# Shaping an antibody Fv against ribosomal protein eL30

Our target is eL30, a protein of the large subunit of the eukaryotic ribosome. The site is mostly helical, with a patch of aromatic and other hydrophobic side chains bordered by charges.

Here is the target sequence: MVAQKKTKKALENINSRLALVMKSGKYVLGYKQTLKTLRQGKAKLIIIANNTPALRKSEIEYYAMLAKTGVHHYNGNNIELGTACGKYFRVCTLSITDPGDSDIIRSMPSGDATEK

And here is the starting Fv: VH: DVQLQESGPSLVKPSQTLSLTCSVTGDSMSDYFWSWIRKFPGNRLEYMGYVSGNGETDYNPSLKSRISITRDTSKNQYYLDLNSVTTEDTATYYCANIFKEYWGQGTLVTVSA VL: DIVLTQSPATLSVTPGNSVSLSCRASQSRSGFLHWYQQKSHESPRLLIKYASTRQSGIPSRFRGRGRGTRFRLSINSVETEDFGMYFCQQLYKTMITFGGGTKLEIK

This is the structural model for those sequences.
Amino acid sequence: MVAQKKTKKALENINSRLALVMKSGKYVLGYKQTLKTLRQGKAKLIIIANNTPALRKSEIEYYAMLAKTGVHHYNGNNIELGTACGKYFRVCTLSITDPGDSDIIRSMPSGDATEK
Amino acid sequence: DVQLQESGPSLVKPSQTLSLTCSVTGDSMSDYFWSWIRKFPGNRLEYMGYVSGNGETDYNPSLKSRISITRDTSKNQYYLDLNSVTTEDTATYYCANIFKEYWGQGTLVTVSA
Amino acid sequence: DIVLTQSPATLSVTPGNSVSLSCRASQSRSGFLHWYQQKSHESPRLLIKYASTRQSGIPSRFRGRGRGTRFRLSINSVETEDFGMYFCQQLYKTMITFGGGTKLEIK
């Protein structure tokens, strides 16, 4: 019960941070544009919907690892991620290039709890 | 299509700096993670490092004290400088994108007295 | 550090026969293993990404498989244009590493 409440609260928190990026920051949506920002070193954070095709997911993860850019695996499908971005279409991947007023990048865990 | 061409001297003396240029032509330098890879006479390949579109670099730790990779976006070129070379640096040097989908023809550089 | 060990170092084959090339990683990071071909006087050419994904224009006789630390490249019915060097390549953290290569040559 507590774990489910924390997960739901965490998802709500990232959605509000995303909404602020959409309002005050810079970003691109979609696979091709996301890869372009990684190639150019402009990407600050990548968000991938949980139903992104495996080959596209692997390629984005590979580019992101080389570019030293964080990847967040969103706990929702491309419909839910699109809605979180305030869009009327599905979003399977997106790249945040400037978080604007959002603390979304600062709020991301750095992996497991290795940072102490 | 993106094309890469290496240029520079084919002979370098030991202790000198090996300097190569990669000229990039085609649609765009928007693929800014540009790398150098070398192939030794025994057919072993070694990844040397890259320079990104914003000038960030990442180098193979075995070379990091001797290597510099830079770029000039106005000329659509990027460069390799390898300091203090020895005969063991004799190799064919390739420029390539970091995903190894585009490669130059390669240029043989011999290090000998 | 990742070490990629390719075996055999040289493989002699008669055209028409099938072969299998081995690549073993010293640590498990199997999702980012790629295979390259380099023919004489040519630049390396990407054949297979992510252990098993054949790239556009690569004949179906080339097939990659494997996971963990053990990977194989199979070539069914080797053709004369297939002779040359084959390299596996892996990304671990931010380090790109190549295997020592397998030379495929005519018997």

HC and LC mark the binder's heavy and light chains, and residues with neither label belong to the target. Numbering is sequential along each chain. Every structure and binding outcome we discuss comes from computer models of the complex, with nothing measured.

At the outset, the light chain lies along the helix bearing Tyr62 and Met65, while the heavy chain covers Leu66 and reaches Arg39 and Lys68. Each variant is built on the best design so far, the current lead, and compared with it.

## HC S30Q, LC F32I and LC Y50W

HC Ser30 only grazes Gln40. LC Phe32 rests against Glu61, Tyr62 and Met65, and LC Tyr50 against Leu55, Ser58, Glu59 and Tyr62.

Computed binding goes down sharply, and the model finds no reliable pose. Reshaping two aromatic contacts on one helix probably spoils the fit, though we cannot separate the replacements.

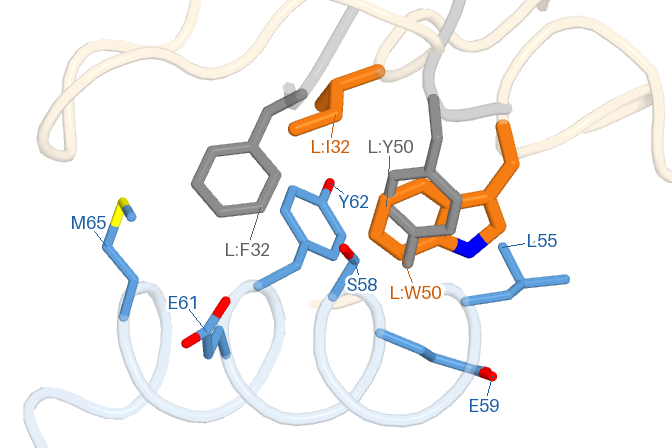
LC Y50W and LC F32I beside Leu55, Glu59, Tyr62 and Met65, with old side chains gray, new ones orange and target residues blue. Throughout, dashed lines are the polar contacts of just the one model drawn; the description keeps to bonds found in a majority of the models.

## HC D31S, HC Y50L and HC F99M

HC Asp31 forms a salt bridge with Arg39, HC Tyr50 hydrogen-bonds to the Leu66 backbone, and HC Phe99 leans on Tyr63 and Leu66.

This is a large predicted loss, with no convincing placement of the binder. Serine lacks the charge and leucine the hydroxyl, so two polar anchors may disappear at once.

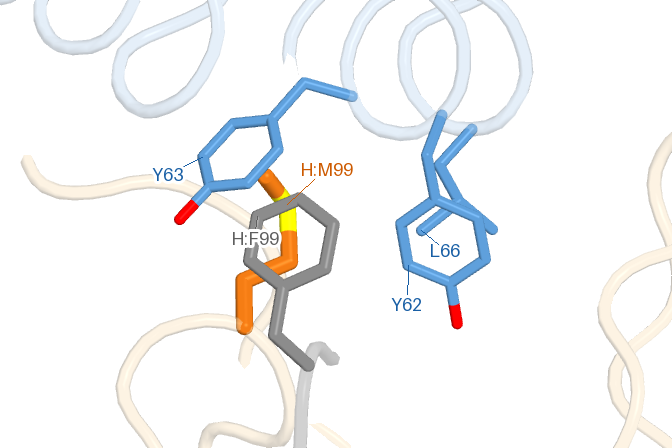
HC F99M, laid onto the earlier pose, near Tyr62, Tyr63 and Leu66.

## HC I98L and HC F99P

In CDR-H3, HC Ile98 touches Leu66, while HC Phe99 touches both Tyr63 and Leu66.

Computed binding goes up, and this variant becomes the current lead. HC Leu98 makes no lasting contact, but HC Pro99 sits against Tyr62 and Tyr63, and HC Phe33 now reaches Tyr63 too. Proline often stacks well on aromatic rings and may also stiffen the loop, although the credit belongs to the pair.

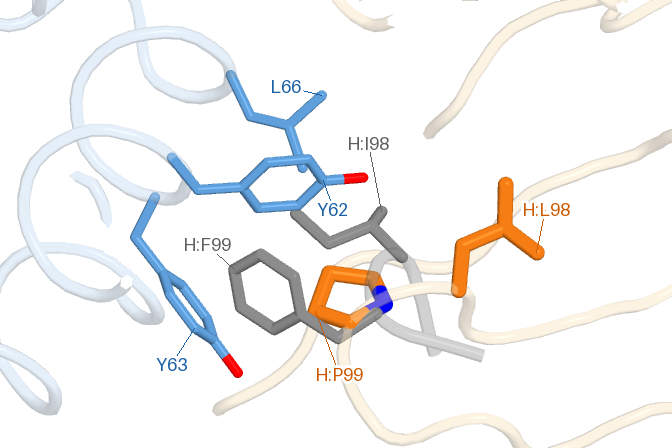
HC F99P and HC I98L with Tyr62, Tyr63 and Leu66.

## HC F33D

Aspartate replaces HC Phe33, whose ring nestles among Arg39, Tyr63, Leu66 and Ala67.

By the model, the variant is far less likely to bind, and its pose is uncertain. Even with an arginine nearby, a small charged group seems a poor substitute for a ring on this largely hydrophobic surface.

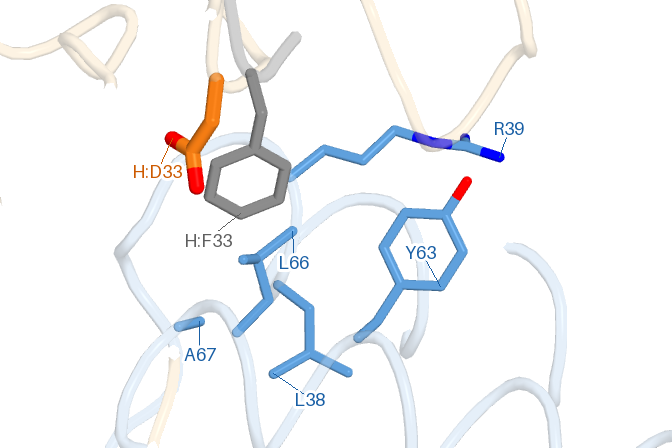
HC F33D, laid onto the earlier pose, among Leu38, Arg39, Tyr63, Leu66 and Ala67.

## HC D31Q, LC R29V and LC Y92D

In the current lead, HC Asp31 hydrogen-bonds to Gln40. LC Arg29 has no regular partner on the target, and LC Tyr92 brushes Met65.

We get a steep predicted loss and no dependable pose. The old contacts are modest and do not explain a drop this large.

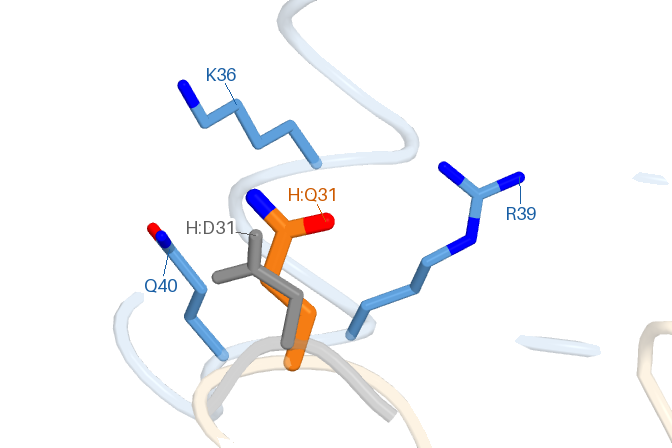
HC D31Q, laid onto the earlier pose, near Lys36, Arg39 and Gln40.

## HC D58L and LC F32W

HC Asp58 makes a salt bridge with Lys68, and LC Phe32 covers Glu61, Tyr62 and Met65.

Computed binding goes down. LC Trp32 keeps the same partners, but HC Leu58 scarcely reaches Lys68, and Glu59 loses its bonds to LC Lys49 and LC Tyr50. These losses apparently outweigh a new backbone hydrogen bond from HC Pro99 to Tyr63 and new packing between LC Thr94 and Met65.

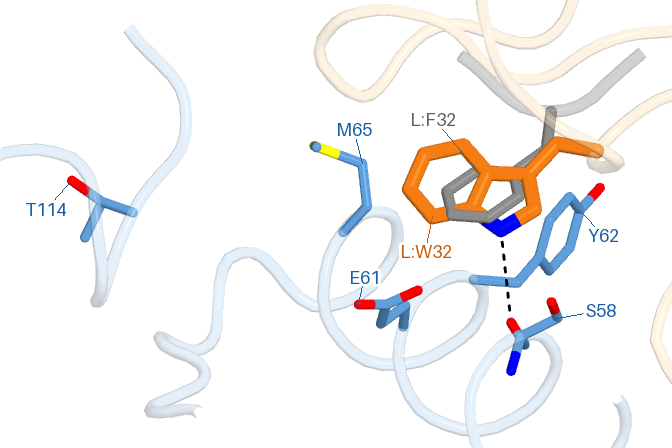
LC F32W beside Ser58, Glu61, Tyr62 and Met65.

## HC F33E, HC T57I and LC Y92N

HC Phe33 contacts Arg39, Tyr63, Leu66 and Ala67, whereas HC Thr57 merely skims Lys68 and LC Tyr92 skims Met65.

The predicted loss is severe, and the model cannot place the binder with confidence. Given what aspartate alone does at HC position 33, glutamate is our likeliest suspect.

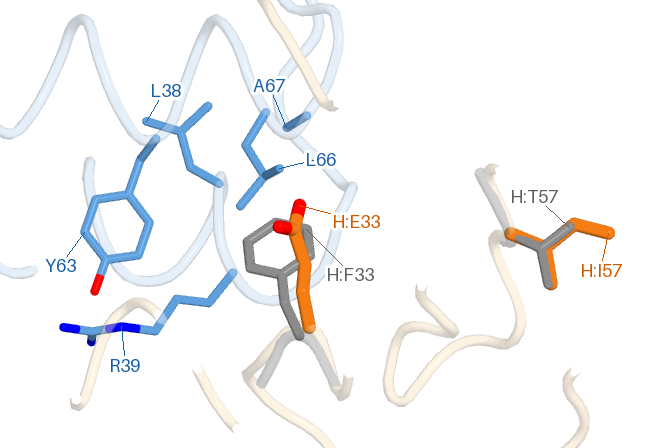
HC F33E and HC T57I, laid onto the earlier pose, with Arg39, Tyr63, Leu66 and Ala67.

## LC Y92W and LC T94Y

In CDR-L3, LC Tyr92 lightly touches Met65, and LC Thr94 lies against Lys68.

Computed binding stays about level, so the current lead stands. LC Trp92 grazes Met65 and Glu115, while LC Tyr94 contacts both Met65 and Lys68. Larger rings here, seemingly at the rim, may bury too little to matter.

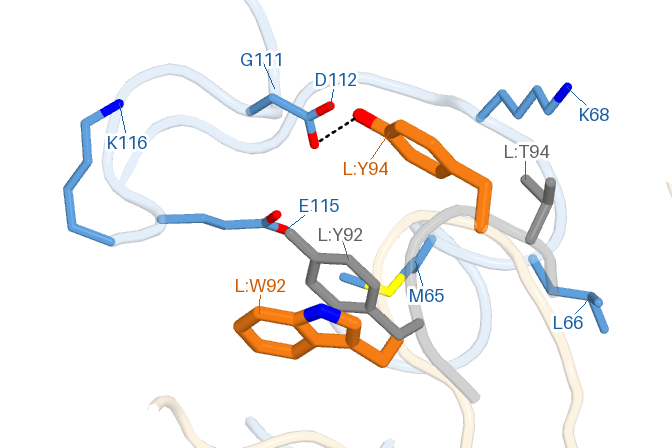
LC T94Y and LC Y92W near Met65, Leu66, Lys68 and Glu115.

## LC R29Y and LC S30G

Neither LC Arg29 nor LC Ser30, both in CDR-L1, consistently contacts the target.

By the model, this variant is about as likely to bind, and it is not carried forward. LC Tyr29 finds no stable partner and LC Gly30 just brushes Met65, so the interface probably changes little.

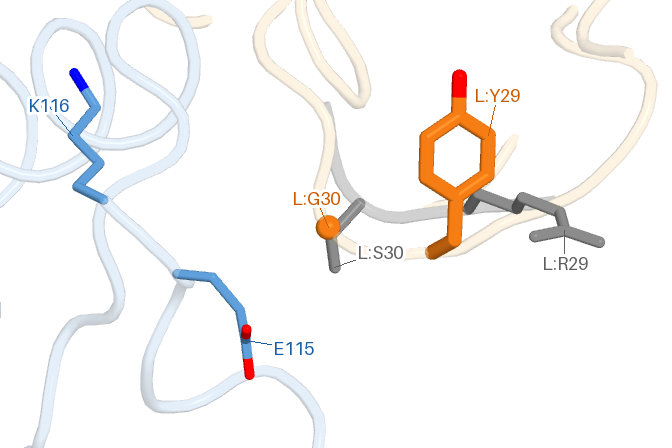
LC S30G and LC R29Y with Glu115 and Lys116.

## HC Y32G

HC Tyr32, in CDR-H1, rests on Arg39. Glycine removes its side chain entirely.

The result is a predicted gain, and the replacement joins the current lead. HC Gly32 forms a backbone-to-backbone hydrogen bond with Arg39, and HC Asp31 trades its Gln40 hydrogen bond for packing and a salt bridge with Arg39. Both recover contacts seen in the starting design. HC Asn54 also meets Gly41. Glycine's flexibility plausibly lets the loop settle against the target.

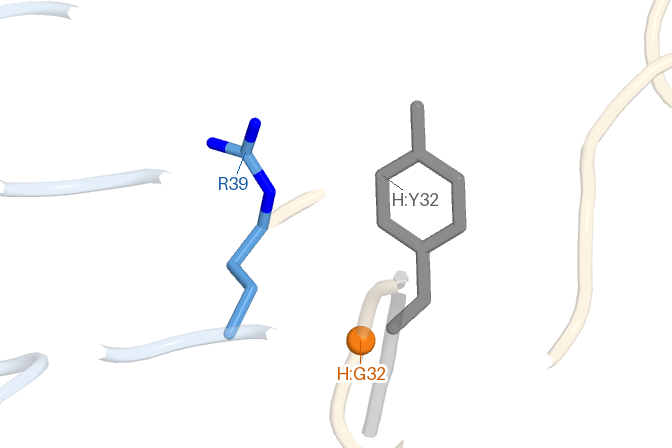
HC Y32G beside Arg39.

## LC F32P and LC T53G

LC Phe32 spans Glu61, Tyr62 and Met65, and LC Thr53 sits against Leu55.

This variant is less likely to bind, by the model. LC Pro32 keeps only Tyr62, and LC Gly53 hardly reaches Leu55. The salt bridge from LC Lys49 to Glu59 goes, as does the contact of HC Asn54 with Gln40. The smaller residues probably leave the helix poorly covered.

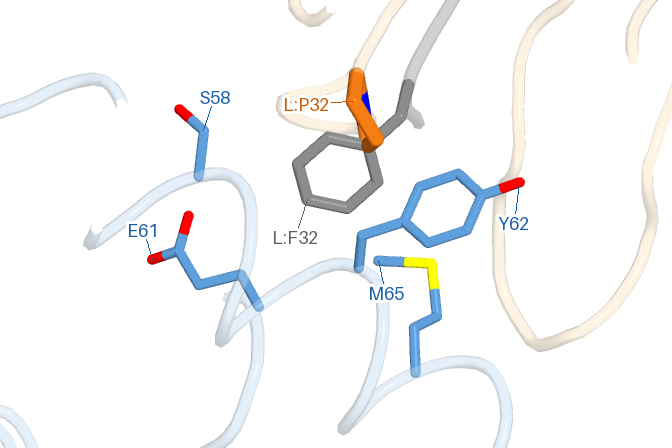
LC F32P with Ser58, Glu61, Tyr62 and Met65.

## LC Y50G

Glycine replaces LC Tyr50, which lies across Leu55, Ser58, Glu59 and Tyr62 and hydrogen-bonds to Glu59.

Computed binding falls. LC Gly50 holds none of these contacts, which suggests that this position works through its side chain, with a ring for packing and a hydroxyl for the carboxylate.

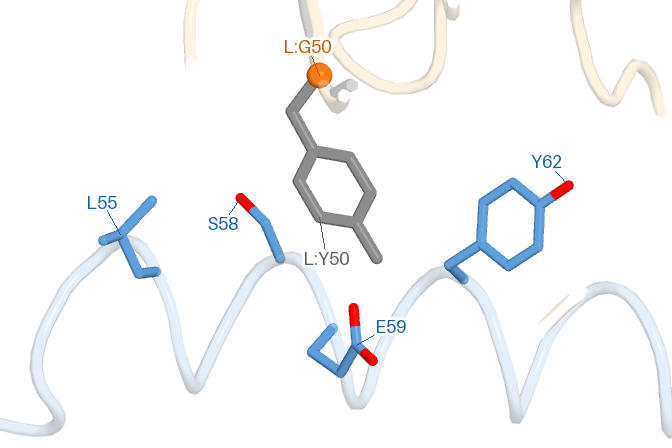
LC Y50G facing Leu55, Ser58, Glu59 and Tyr62.

## HC D31F and LC L91Y

HC Asp31 touches Gln40 and pairs with the charge of Arg39. LC Leu91 fits against Tyr62, Met65 and Leu66.

Here the predicted loss is large, and no trustworthy pose emerges. Tyrosine may crowd the central patch, and phenylalanine may suit the polar edge badly; either could be responsible.

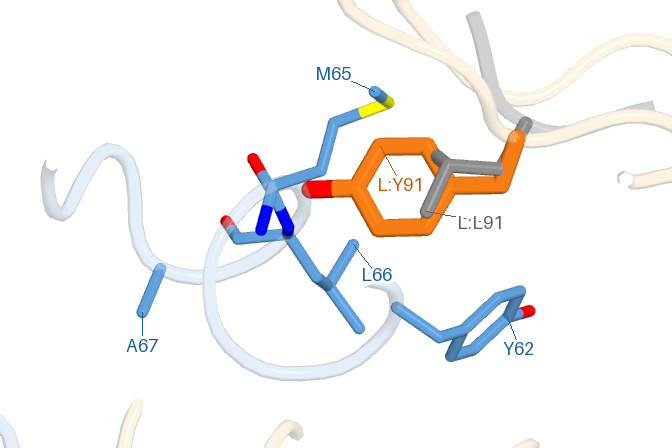
LC L91Y, laid onto the earlier pose, near Tyr62, Met65, Leu66 and Ala67.

## HC K100L, LC R29I and LC L91S

HC Lys100 lies against Arg39, another positive residue. LC Arg29 grazes Glu115, and LC Leu91 contacts Tyr62, Met65 and Leu66.

By the model, this variant is more likely to bind, and it becomes the current lead. HC Leu100 and LC Ile29 make no persistent contact, and LC Ser91 keeps only Tyr62. Arg39 switches its salt bridge from HC Asp31 to HC Asp27. HC Leu98 gains contact with Leu66 and HC Pro99 with Tyr62, while HC Phe33 lets go of Tyr63 and HC Asn54 of Gln40. Relieving charge repulsion and making room for CDR-H3 are both plausible reasons, but neither is tested alone.

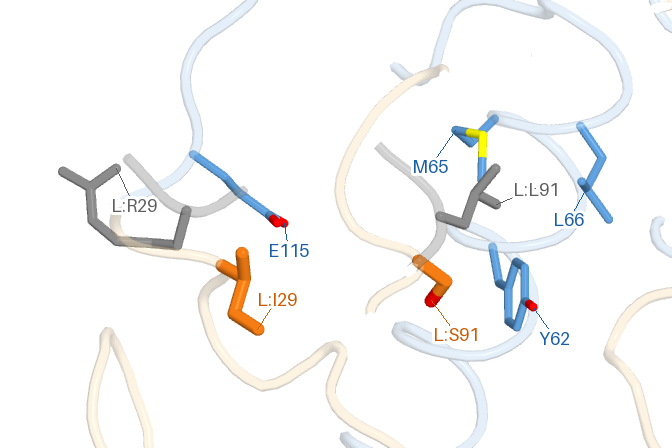
LC L91S and LC R29I with Tyr62, Met65, Leu66 and Glu115.

## HC D31T and HC L98Q

HC Asp31 now rests against Arg39, and HC Leu98 against Leu66.

Computed binding drops a long way. Locally, things look fine: HC Thr31 touches Arg39 and Gln40, and HC Gln98 keeps Leu66 while hydrogen-bonding to Tyr62. Elsewhere, though, HC Asp58 loses its Lys68 salt bridge, HC Pro99 leaves Tyr63, and LC His34 leaves Tyr62. A polar group in the hydrophobic center may shift the wider fit.

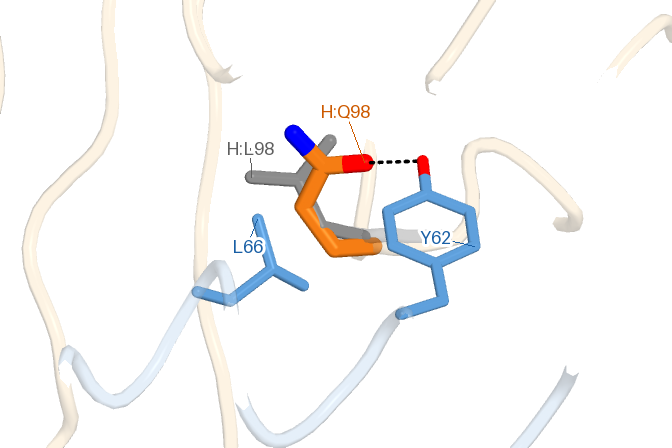
HC L98Q beside Tyr62 and Leu66.

## The replacements carried forward

The best design combines HC Y32G, HC I98L, HC F99P, HC K100L, LC R29I and LC L91S. Its computed binding is far above that of the start, and its interface is confidently predicted.

Here is its sequence: VH: DVQLQESGPSLVKPSQTLSLTCSVTGDSMSDGFWSWIRKFPGNRLEYMGYVSGNGETDYNPSLKSRISITRDTSKNQYYLDLNSVTTEDTATYYCANLPLEYWGQGTLVTVSA VL: DIVLTQSPATLSVTPGNSVSLSCRASQSISGFLHWYQQKSHESPRLLIKYASTRQSGIPSRFRGRGRGTRFRLSINSVETEDFGMYFCQQSYKTMITFGGGTKLEIK

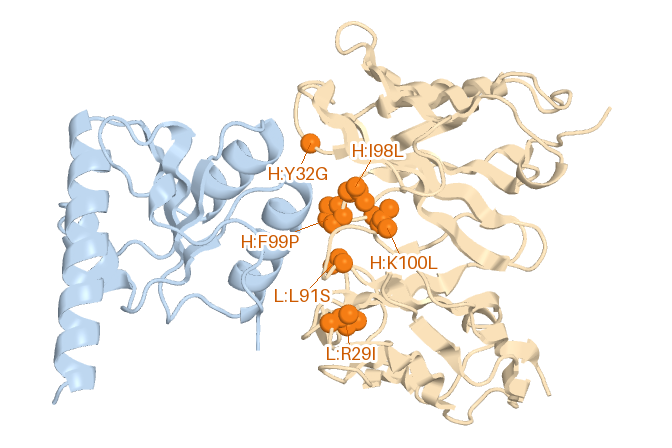
The whole final complex, with the target pale blue, the binder pale orange and side chains that differ from the start as orange spheres.

So what does eL30 want from a binder? The predictions favor aromatic side chains at HC Phe33, over Leu66 and Ala67, and at LC Tyr50, along the helix from Leu55 to Tyr62. Single replacements support both, while the case for LC Phe32 rests on combined ones. Around Tyr62, Tyr63 and Leu66, they favor compact packing from HC Leu98, HC Pro99 and LC Ser91.

At the edges, the favored design holds Arg39 through the HC Gly32 backbone and a nearby aspartate, and pairs HC Asp58 with Lys68 and LC Lys49 with Glu59. It also keeps the hydrogen bond from HC Tyr50 to the Leu66 backbone.

The predictions argue against an acid at HC position 33 and against stripping the side chain from LC Tyr50. More tentatively, they discourage positive charge beside Arg39, bulk at LC position 91 and polarity at HC position 98. They also favor keeping HC Asp31: every variant replacing it shows a large predicted loss, though none changes it alone.